The starting design is a 70-residue minibinder whose chain includes four strands joined by loops. How it sits is an open question: the model finds no placement on the target that it trusts, so no starting contacts can be listed. The target is pyridoxamine 5'-phosphate oxidase from Rhizobiaceae, an enzyme that helps make the active form of vitamin B6; the sequence used here may be one domain of it. Every structure and every outcome below is computed from modelled interfaces, and none is measured in a laboratory.

Target sequence: MLTQDLAEFCQSGVSVILAARSARGLAIAGLALACRITSEGRMRILLRGPANGPILAALDADSPIAVTFSEPCTHRSIQVKAPRAARADVEAGDTEEIERQGRSFGEQLIRIGYTPRFADHYRAYRRDEIVALEFLPTDAFVQTPGPGAGEQLA

Starting design: MFRFLLKYLDLDDGNEDDPPPFTNDLEEILETLKGFTVQSVYVDDGGLVEISFSNDDLSVVLVIFEDDDD

Folding the sequences together gives this model.
């Protein structure tokens, strides 16, 4: 579903924010650290487990998933959706991408006026707390504020 | 003090009036969060606070960190 341009955007220095619904139907958000996309087009979302208990529980209970990617310097945003996401093993290279994407994101935060200390805390993690989620995105949408927000990307 | 607002939308909900995903303007943040319910709070060892909110259609995350950098 994703074009090469969109895949590069999702794996750049963007925020990665998850949404799901609890068993009671309540919307739940979670912060993730990075996105990787496989050659088969599957998304791998890397996040801190302890910070994301409620959303992980919702996804374990087969909630649909939405993921929004936003670039600090431009506010460019896209959202992808899938009917479910599954836990996956952490793979070689995941940490390397977390560091690369997180550094790029932090540099963008600094450019728009956040301090280095804030950026460092936002992207901090312990290796033993990383969880991987995997899914095949079925839809993608414009989320950039302004005209065209909410339109499906073809 | 430093704040960070992101939005999420269901399939039918994107529109021109949605707030920008990155703001440090307290009045804009407070106005945006009217009608949202706090869903969770996470505080790390360094004092960074992540608060998730939702309403019927949207989930957002507010990141708060007290920064002593001038």
């Amino acid at each position: 579903m994703l074009t090469q341009d969109l895949a590069e955007f999702c794996q750049s220095g963007v925020s990665v924010i998850l949404a799901a619904r609890s068993a009671r139907g309540l919307a739940i958000a979670g912060l993730a650290l990075a996105c990787r996309i496989t050659s088969e087009g599957r998304m791998r979302i890397l996040l801190r487990g302890p910070a994301n208990g409620p959303i992980l529980a919702a996804l374990d209970a087969d909630s649909p998933i939405a993921v929004t990617f936003s670039e600090p310097c431009t506010h460019r945003s896209i959202q992808v959706k899938a009917p479910r996401a599954a836990r996956a093993d952490v793979e070689a290279g995941d940490t390397e991408e977390i560091e690369r994407q997180g550094r790029s994101f932090g540099e963008q935060l600094i450019r728009i006026g956040y301090t280095p200390r804030f950026a460092d805390h936002y992207r901090a993690y312990r290796r033993d707390e990383i969880v991987a989620l995997e899914f095949l995105p079925t839809d993608a949408f414009v989320q950039t504020p302004g005209p065209g927000a909410g339109e499906q990307l073809a | 003090m430093f704040r960070f607002l992101l939005k999420y939308l269901d399939l039918d909900d994107g529109n021109e009036d949605d707030p920008p995903p990155f703001t440090n303007d307290l009045e804009e943040i407070l106005e945006t969060l009217k009608g949202f319910t706090v869903q969770s709070v996470y505080v790390d060892d360094g004092g960074l606070v992540e608060i998730s909110f939702s309403n019927d259609d949207l989930s957002v995350v507010l990141v708060i960190f007290e920064d002593d950098d001038d």

Each design below is compared with the baseline, meaning the best design so far. For each one, try guessing the outcome before reading on.

What happens on strand 4 of the binder when Ser59 becomes alanine, S59A? The old serine has no contacts that can be read, because the starting pose is not trusted. The design scores above the baseline, and S59A is carried forward. Ala59 now rests against Ala29 of the target. A small nonpolar side chain probably suits a small nonpolar neighbor better than a hydroxyl does.

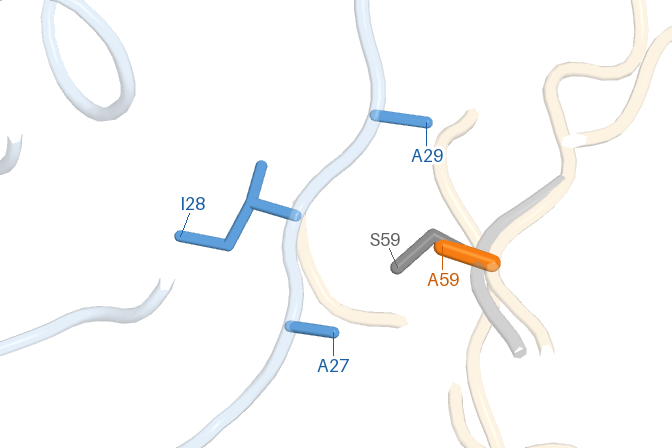
S59A on the binder, with target residues Ala27, Ile28 and Ala29; the old side chain is gray, the new one orange and the target blue. These views use one predicted model apiece and draw its polar contacts as dashes; only those that persist from model to model count as bonds in the text.

Can a smaller side chain do the work of Phe22? The edit is F22V, in a binder loop where the phenylalanine lies against target residues Ser15, Ser70, Glu71, Pro72, His75 and Phe105. Computed binding goes down, and the baseline keeps Phe22. The model no longer gives a placement it trusts, so there are no new contacts to compare. Valine is smaller and not aromatic, and it likely cannot cover so broad a patch.

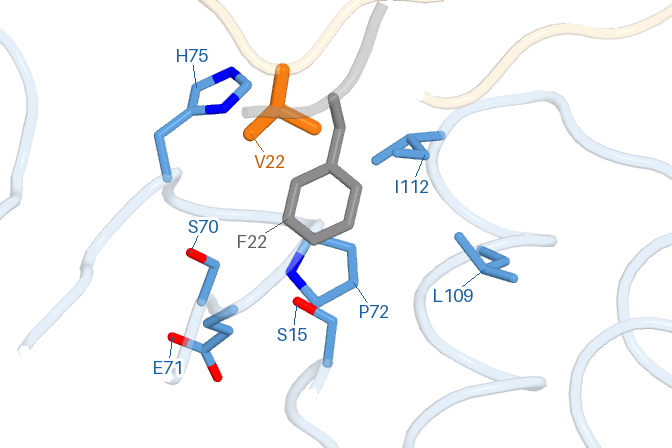
F22V on the binder, near target residues Ser15, Ser70, Glu71, Pro72, His75, Leu109 and Ile112.

Does a greasy side chain help at loop position 15? N15L replaces an asparagine that only grazes Ala149 of the target. The design scores level with the baseline, which stays unchanged. Leu15 makes light contact with Ala149 and Gly150, while elsewhere Lys7 loses its contacts with Ser15 and Tyr122, and Glu16 leaves Gly146. The small local gain may be offset by those losses.

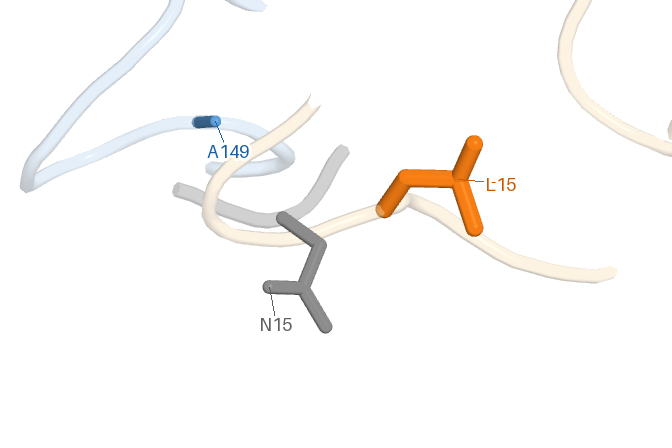
N15L on the binder, beside Ala149 of the target.

What if strand 4 takes on two aromatic rings at once? The design is A59Y/D67F. In the baseline, Ala59 rests against Ala29, while Asp67 hydrogen-bonds to Thr115, touches it, and forms a salt bridge with Arg117 of the target. This design scores far below the baseline and is dropped. No trusted placement remains. Tyrosine is much bulkier than alanine, and phenylalanine cannot form a salt bridge, so either edit could be to blame; the pair does not say which.

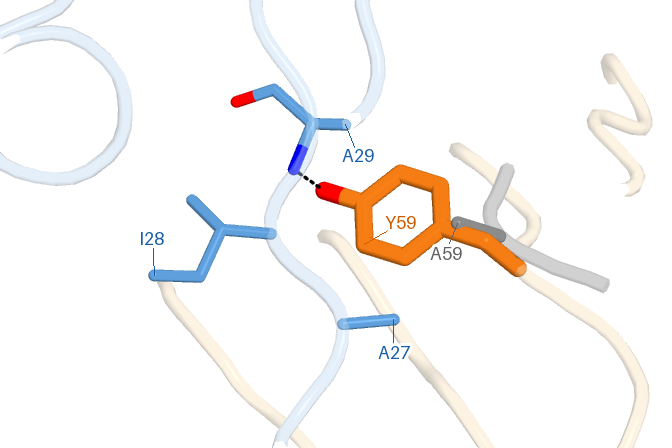
The A59Y part of A59Y/D67F, with target residues Ala27, Ile28 and Ala29.

What do two edits near the end of strand 1 do? The design is D10L/G14K. Asp10 makes a hydrogen bond from its backbone to the target's Gln79, and Gly14, in the loop, lightly touches Gln143, Ala149 and Gly150. The design scores above the baseline, and both edits are carried forward. Leu10 keeps the backbone bond and also lies against Gln143, whereas Lys14 has no lasting contact. Asp44 gains a salt bridge with Arg48 of the target, though Lys7 leaves Tyr122 and Ala59 leaves Ala29. The new contact at Leu10 is suggestive, but the edits are not separated here.

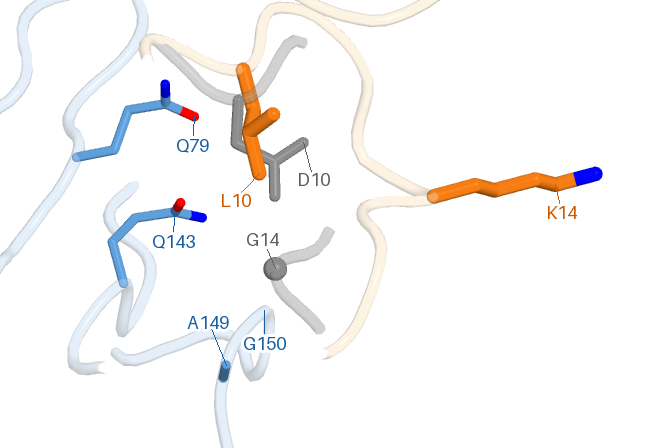
D10L/G14K on the binder, with target residues Gln79, Gln143, Ala149 and Gly150.

Is there room for a slightly larger side chain at position 59? A59V starts from an alanine that now lies against Ala27 of the target. Computed binding goes down, so Ala59 stays. Val59 actually touches more, reaching Ala27, Ile28 and Ala29, and Asp56 gains a backbone hydrogen bond to Arg21. Yet Tyr42 leaves Pro50, Asp44 loses its salt bridge with Arg48, and Ser52 loses its hydrogen bond to the backbone of Ala29. Valine's extra bulk may cost more around it than it gains locally.

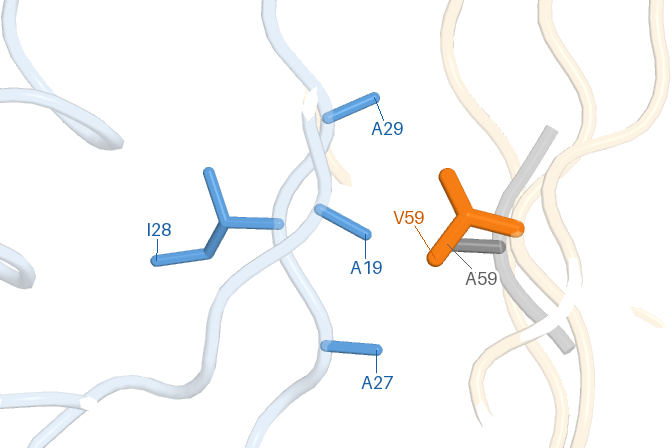
A59V on the binder, facing target residues Ala19, Ala27, Ile28 and Ala29.

Would a negative charge suit loop position 24? N24E replaces an asparagine that rests against Tyr114 of the target. The design falls below the baseline, and Asn24 is kept. Glu24 still lies against Tyr114, and Phe22 even picks up Leu109 and Ile112, but the neighboring Thr23 loses its backbone hydrogen bond to Tyr114. That loss may contribute, though the contacts do not settle the matter.

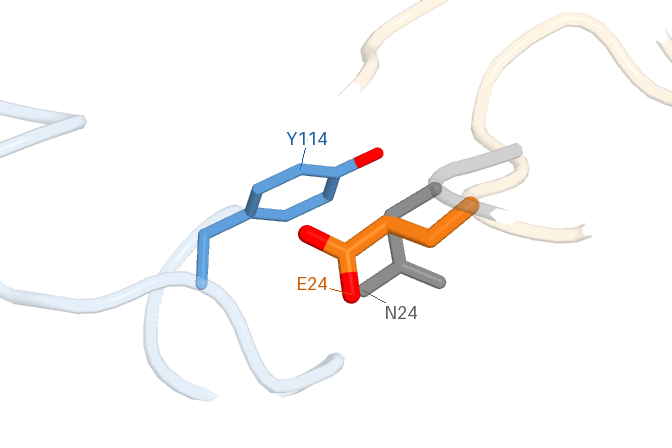
N24E on the binder, next to Tyr114 of the target.

What does shortening a polar side chain do on strand 2? In Q39N, the old glutamine lightly touches Leu26, Ala27 and Ile28 of the target. Computed binding hardly moves, and the baseline stays as it is. The side chain of Asn39 now hydrogen-bonds to the backbone of Ala27, and Lys14 comes to rest against Gln143. Both side chains are polar amides, which may be why the swap matters so little.

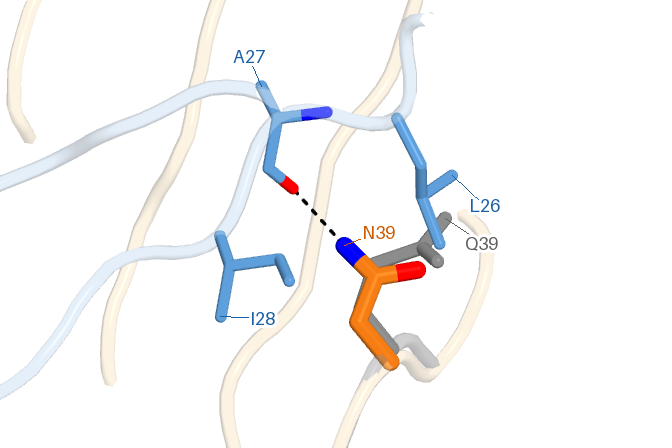
Q39N on the binder, with target residues Leu26, Ala27 and Ile28.

Does position 7, on strand 1, need its positive charge? K7Q removes it from a lysine that lies against Ile17 of the target. The design scores above the baseline, and Gln7 is carried forward. It keeps Ile17 and adds hydrogen bonds to Ser15 and Tyr122. Tyr8 and Leu10 gain backbone hydrogen bonds to Gln143, and Gln39 now touches Ile28, while Phe22 leaves His75 and Ala59 leaves Ala27. A neutral side chain that can hydrogen-bond probably fits this mixed patch better than a charged one.

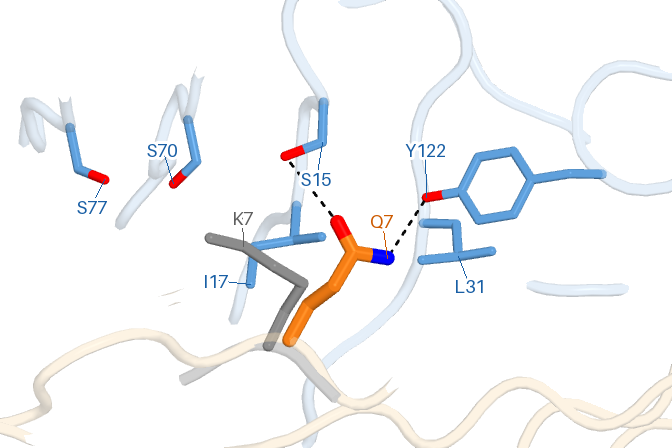
K7Q on the binder, among target residues Ser15, Ile17, Leu31, Ser70, Ser77 and Tyr122.

How much does the ring at position 42 matter? Y42V trims a strand 2 tyrosine that rests against Pro50 and Ala51 of the target. Computed binding goes down, and Tyr42 remains. Val42 touches only Ala51. Nearby, the salt bridge to Arg48 passes from Asp44 to Glu50, so that charge is still answered. The smaller side chain's loss of Pro50 is the likeliest cause.

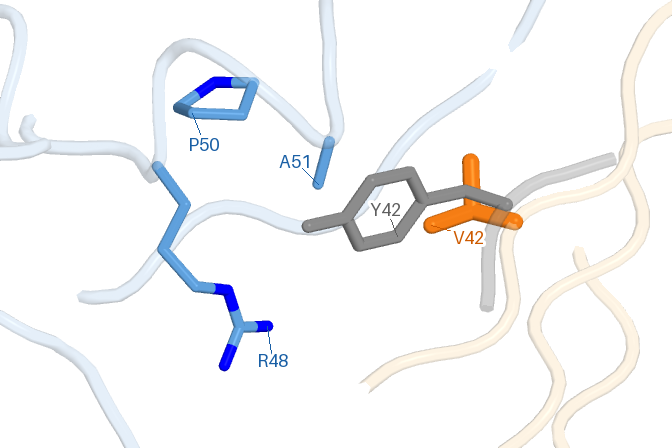
Y42V on the binder, near target residues Arg48, Pro50 and Ala51.

Could an aromatic side chain do more than Glu50? E50Y acts on strand 3, where the glutamate lies against Leu31 of the target. The design scores below the baseline, and Glu50 stays for now. Locally Tyr50 looks richer: it touches Leu31 and Ala51 and hydrogen-bonds to Arg48, and Ala59 regains Ala29. But Tyr8 and Leu10 lose their backbone hydrogen bonds to Gln143, and Gln39 leaves Ile28. The bulkier ring may disturb the fit elsewhere.

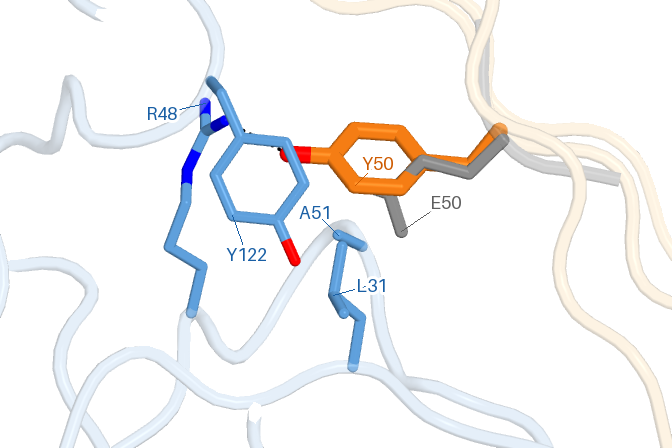
E50Y on the binder, with target residues Leu31, Arg48, Ala51 and Tyr122.

What does methionine do at position 15? N15M again starts from the asparagine that grazes Ala149 of the target. The design comes out above the baseline, and Met15 is carried forward. It now lies firmly against Ala149, and Val61 shifts its contact from Gly30 to Ile17. A long nonpolar side chain seems to suit this spot, although leucine, tried on an earlier baseline, only drew level.

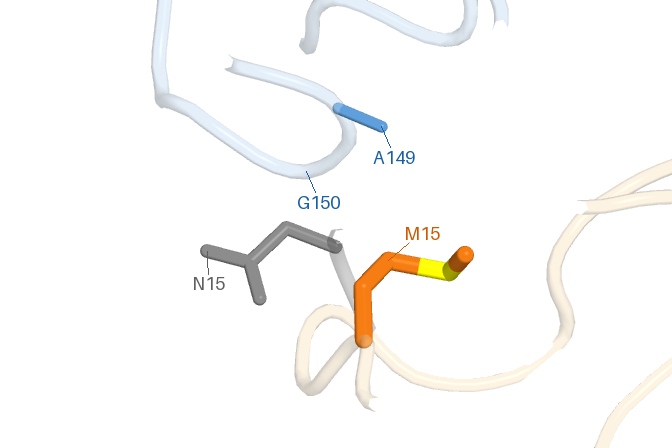
N15M on the binder, beside target residues Ala149 and Gly150.

What if Glu50 loses its charge but keeps its size? E50Q acts on the same glutamate, still resting against Leu31 of the target. Computed binding goes up, and Gln50 joins the baseline. Its listed contact is the same, Leu31, so the contacts do not explain the gain. One inference is that a neutral side chain sits more easily beside leucine, provided it is not as bulky as tyrosine.

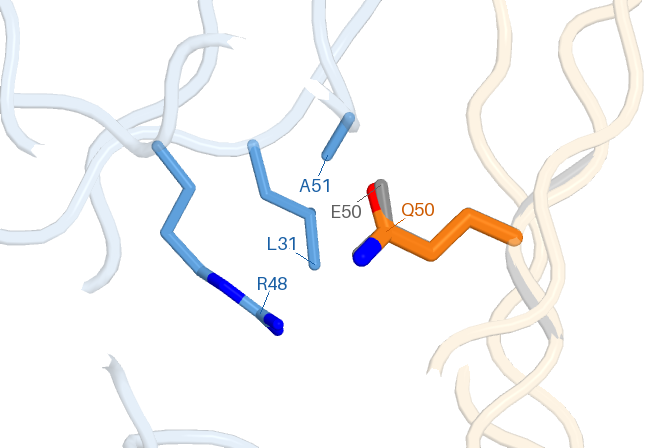
E50Q on the binder, facing target residues Leu31, Arg48 and Ala51.

Can position 59 hold a charge? A59D changes the alanine that lightly touches Ala19, Ala27 and Ala29 of the target. The design lands far below the baseline, and Ala59 stays. Asp59 rests against Ala29, and Pro20, Pro21 and Phe22 gain contacts with His75, Ser70 and Phe105 respectively. Against that, Tyr8 loses its contact and backbone hydrogen bond with Gln143, and Leu9 leaves Ala66. A negative charge among alanines is probably costly.

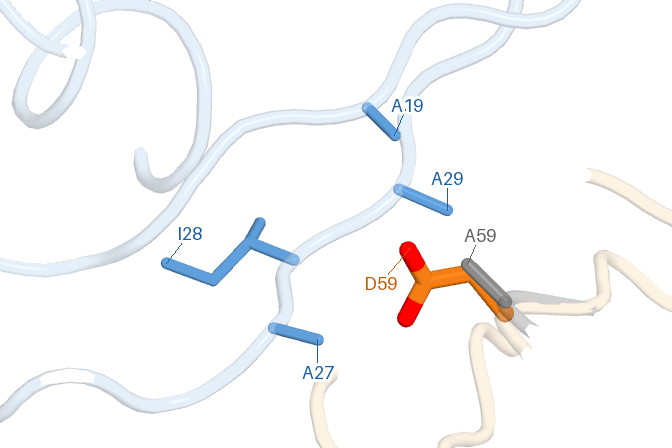
A59D on the binder, with target residues Ala19, Ala27, Ile28 and Ala29.

How much of Leu10's side chain is needed? L10A cuts it back on strand 1, where the leucine lies against Gln143 of the target and its backbone hydrogen-bonds to Gln79 and Gln143. Computed binding drops, so Leu10 is kept. Ala10 retains all those listed contacts, and Leu9 adds Gln79, but Phe22 loses its backbone hydrogen bond to Tyr114 and Gln39 leaves Leu26. Alanine simply offers less nonpolar surface, which may account for the drop.

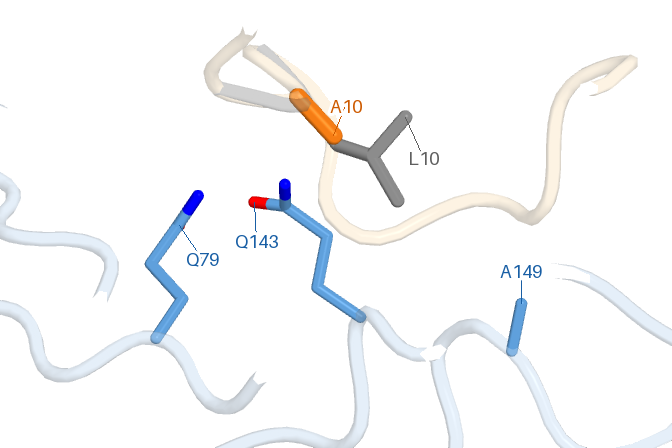
L10A on the binder, near target residues Gln79, Gln143 and Ala149.

Will strand 1 accept a proline? L9P replaces a leucine that lies against Ile17, Leu18, Ala19, Ala66, Val67 and Thr68 of the target. The design scores far below the baseline, and Leu9 stays. Pro9 keeps only Ile17 and Ala19 from that set and adds Ala29. Leu11 gains Ala19 and a backbone hydrogen bond to Lys81, and Pro21 gains Ser70, but Tyr8 and Leu10 lose their backbone hydrogen bonds to Gln143. Proline is smaller than leucine and generally fits poorly within a strand, a likely reason for the fall.

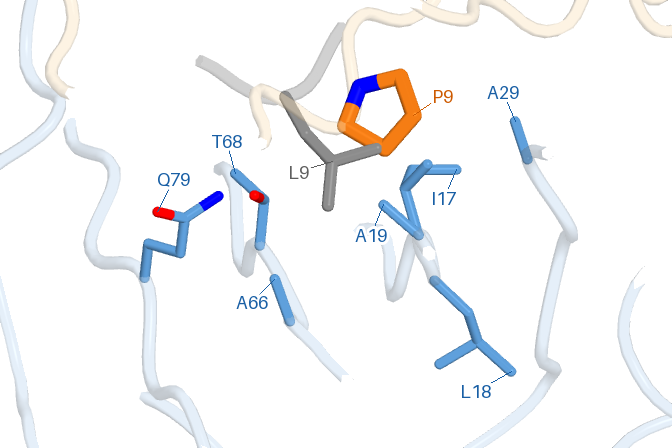
L9P on the binder, among target residues Ile17, Leu18, Ala19, Ala29, Ala66, Thr68 and Gln79.

What do two modest size changes do on strand 4? The design is V60A/V63I. Val60 grazes Ala29 of the target, while Val63 lies against Leu31, Phe118 and Tyr122. The pair scores far below the baseline, and both valines stay. Each new residue keeps the old one's contacts, and Gln7 and Phe22 gain some, yet Tyr8 and Leu10 again lose their backbone hydrogen bonds to Gln143. The contacts do not fully explain so large a fall, and neither edit can be singled out.

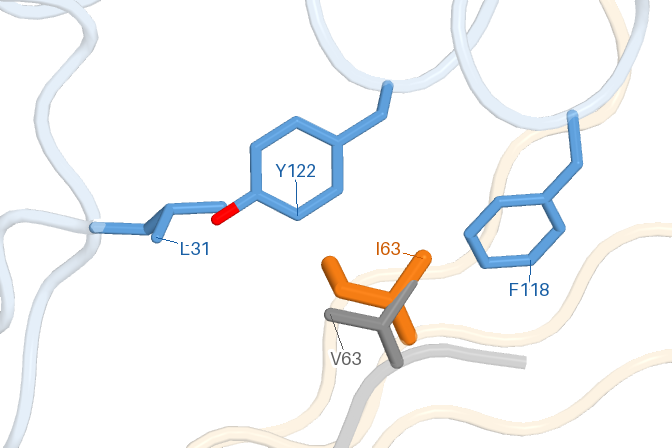
The V63I part of V60A/V63I, with target residues Leu31, Phe118 and Tyr122.

The best design overall therefore carries K7Q/D10L/G14K/N15M/E50Q/S59A, and it scores far above the starting design. The model now places it with confidence.

Final design: MFRFLLQYLLLDDKMEDDPPPFTNDLEEILETLKGFTVQSVYVDDGGLVQISFSNDDLAVVLVIFEDDDD

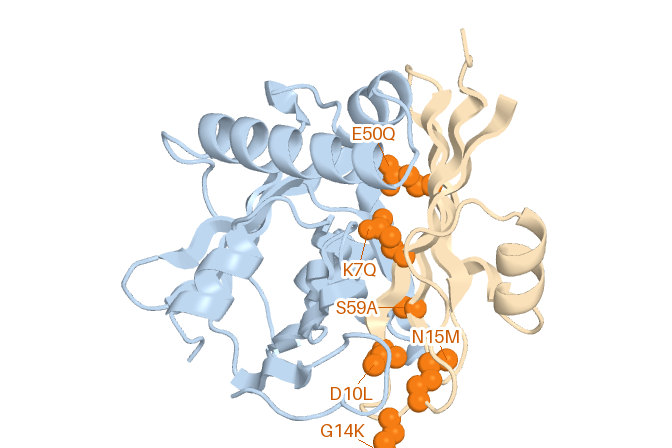
The whole final complex, with the target pale blue, the binder pale orange and the side chains that differ from the start shown as orange spheres.

What does this target want from a binder? The predictions favor a strand 1 that lies along the site, with leucine at 9 covering the patch from Ile17 to Thr68, leucine rather than alanine at 10 near Gln143, and neutral, hydrogen-bonding glutamine at 7 to meet Ser15 and Tyr122. They favor large aromatic side chains at 22, over the pocket lined by Ser15, Pro72 and Ile112, and at 42, against Pro50 and Ala51. Position 59 faces the target's alanines and wants to stay small and nonpolar: serine, valine and aspartate all score lower there. Position 15 does best with methionine beside Ala149, and position 50 with glutamine beside Leu31, where both glutamate and tyrosine score lower. Asparagine is preferred to glutamate at 24, while 39 takes glutamine or asparagine equally well.

Some lessons stay tentative. Asp67, which hydrogen-bonds to Thr115, and the valines at 60 and 63 were changed only in pairs, so their separate worth is unknown, as is that of Lys14. The things to avoid are extra bulk or charge at 59, proline at 9, and trimming the side chains at 10, 22 and 42. It also pays to look beyond the edited residue: several designs gain contacts locally yet lose computed binding as contacts elsewhere disappear.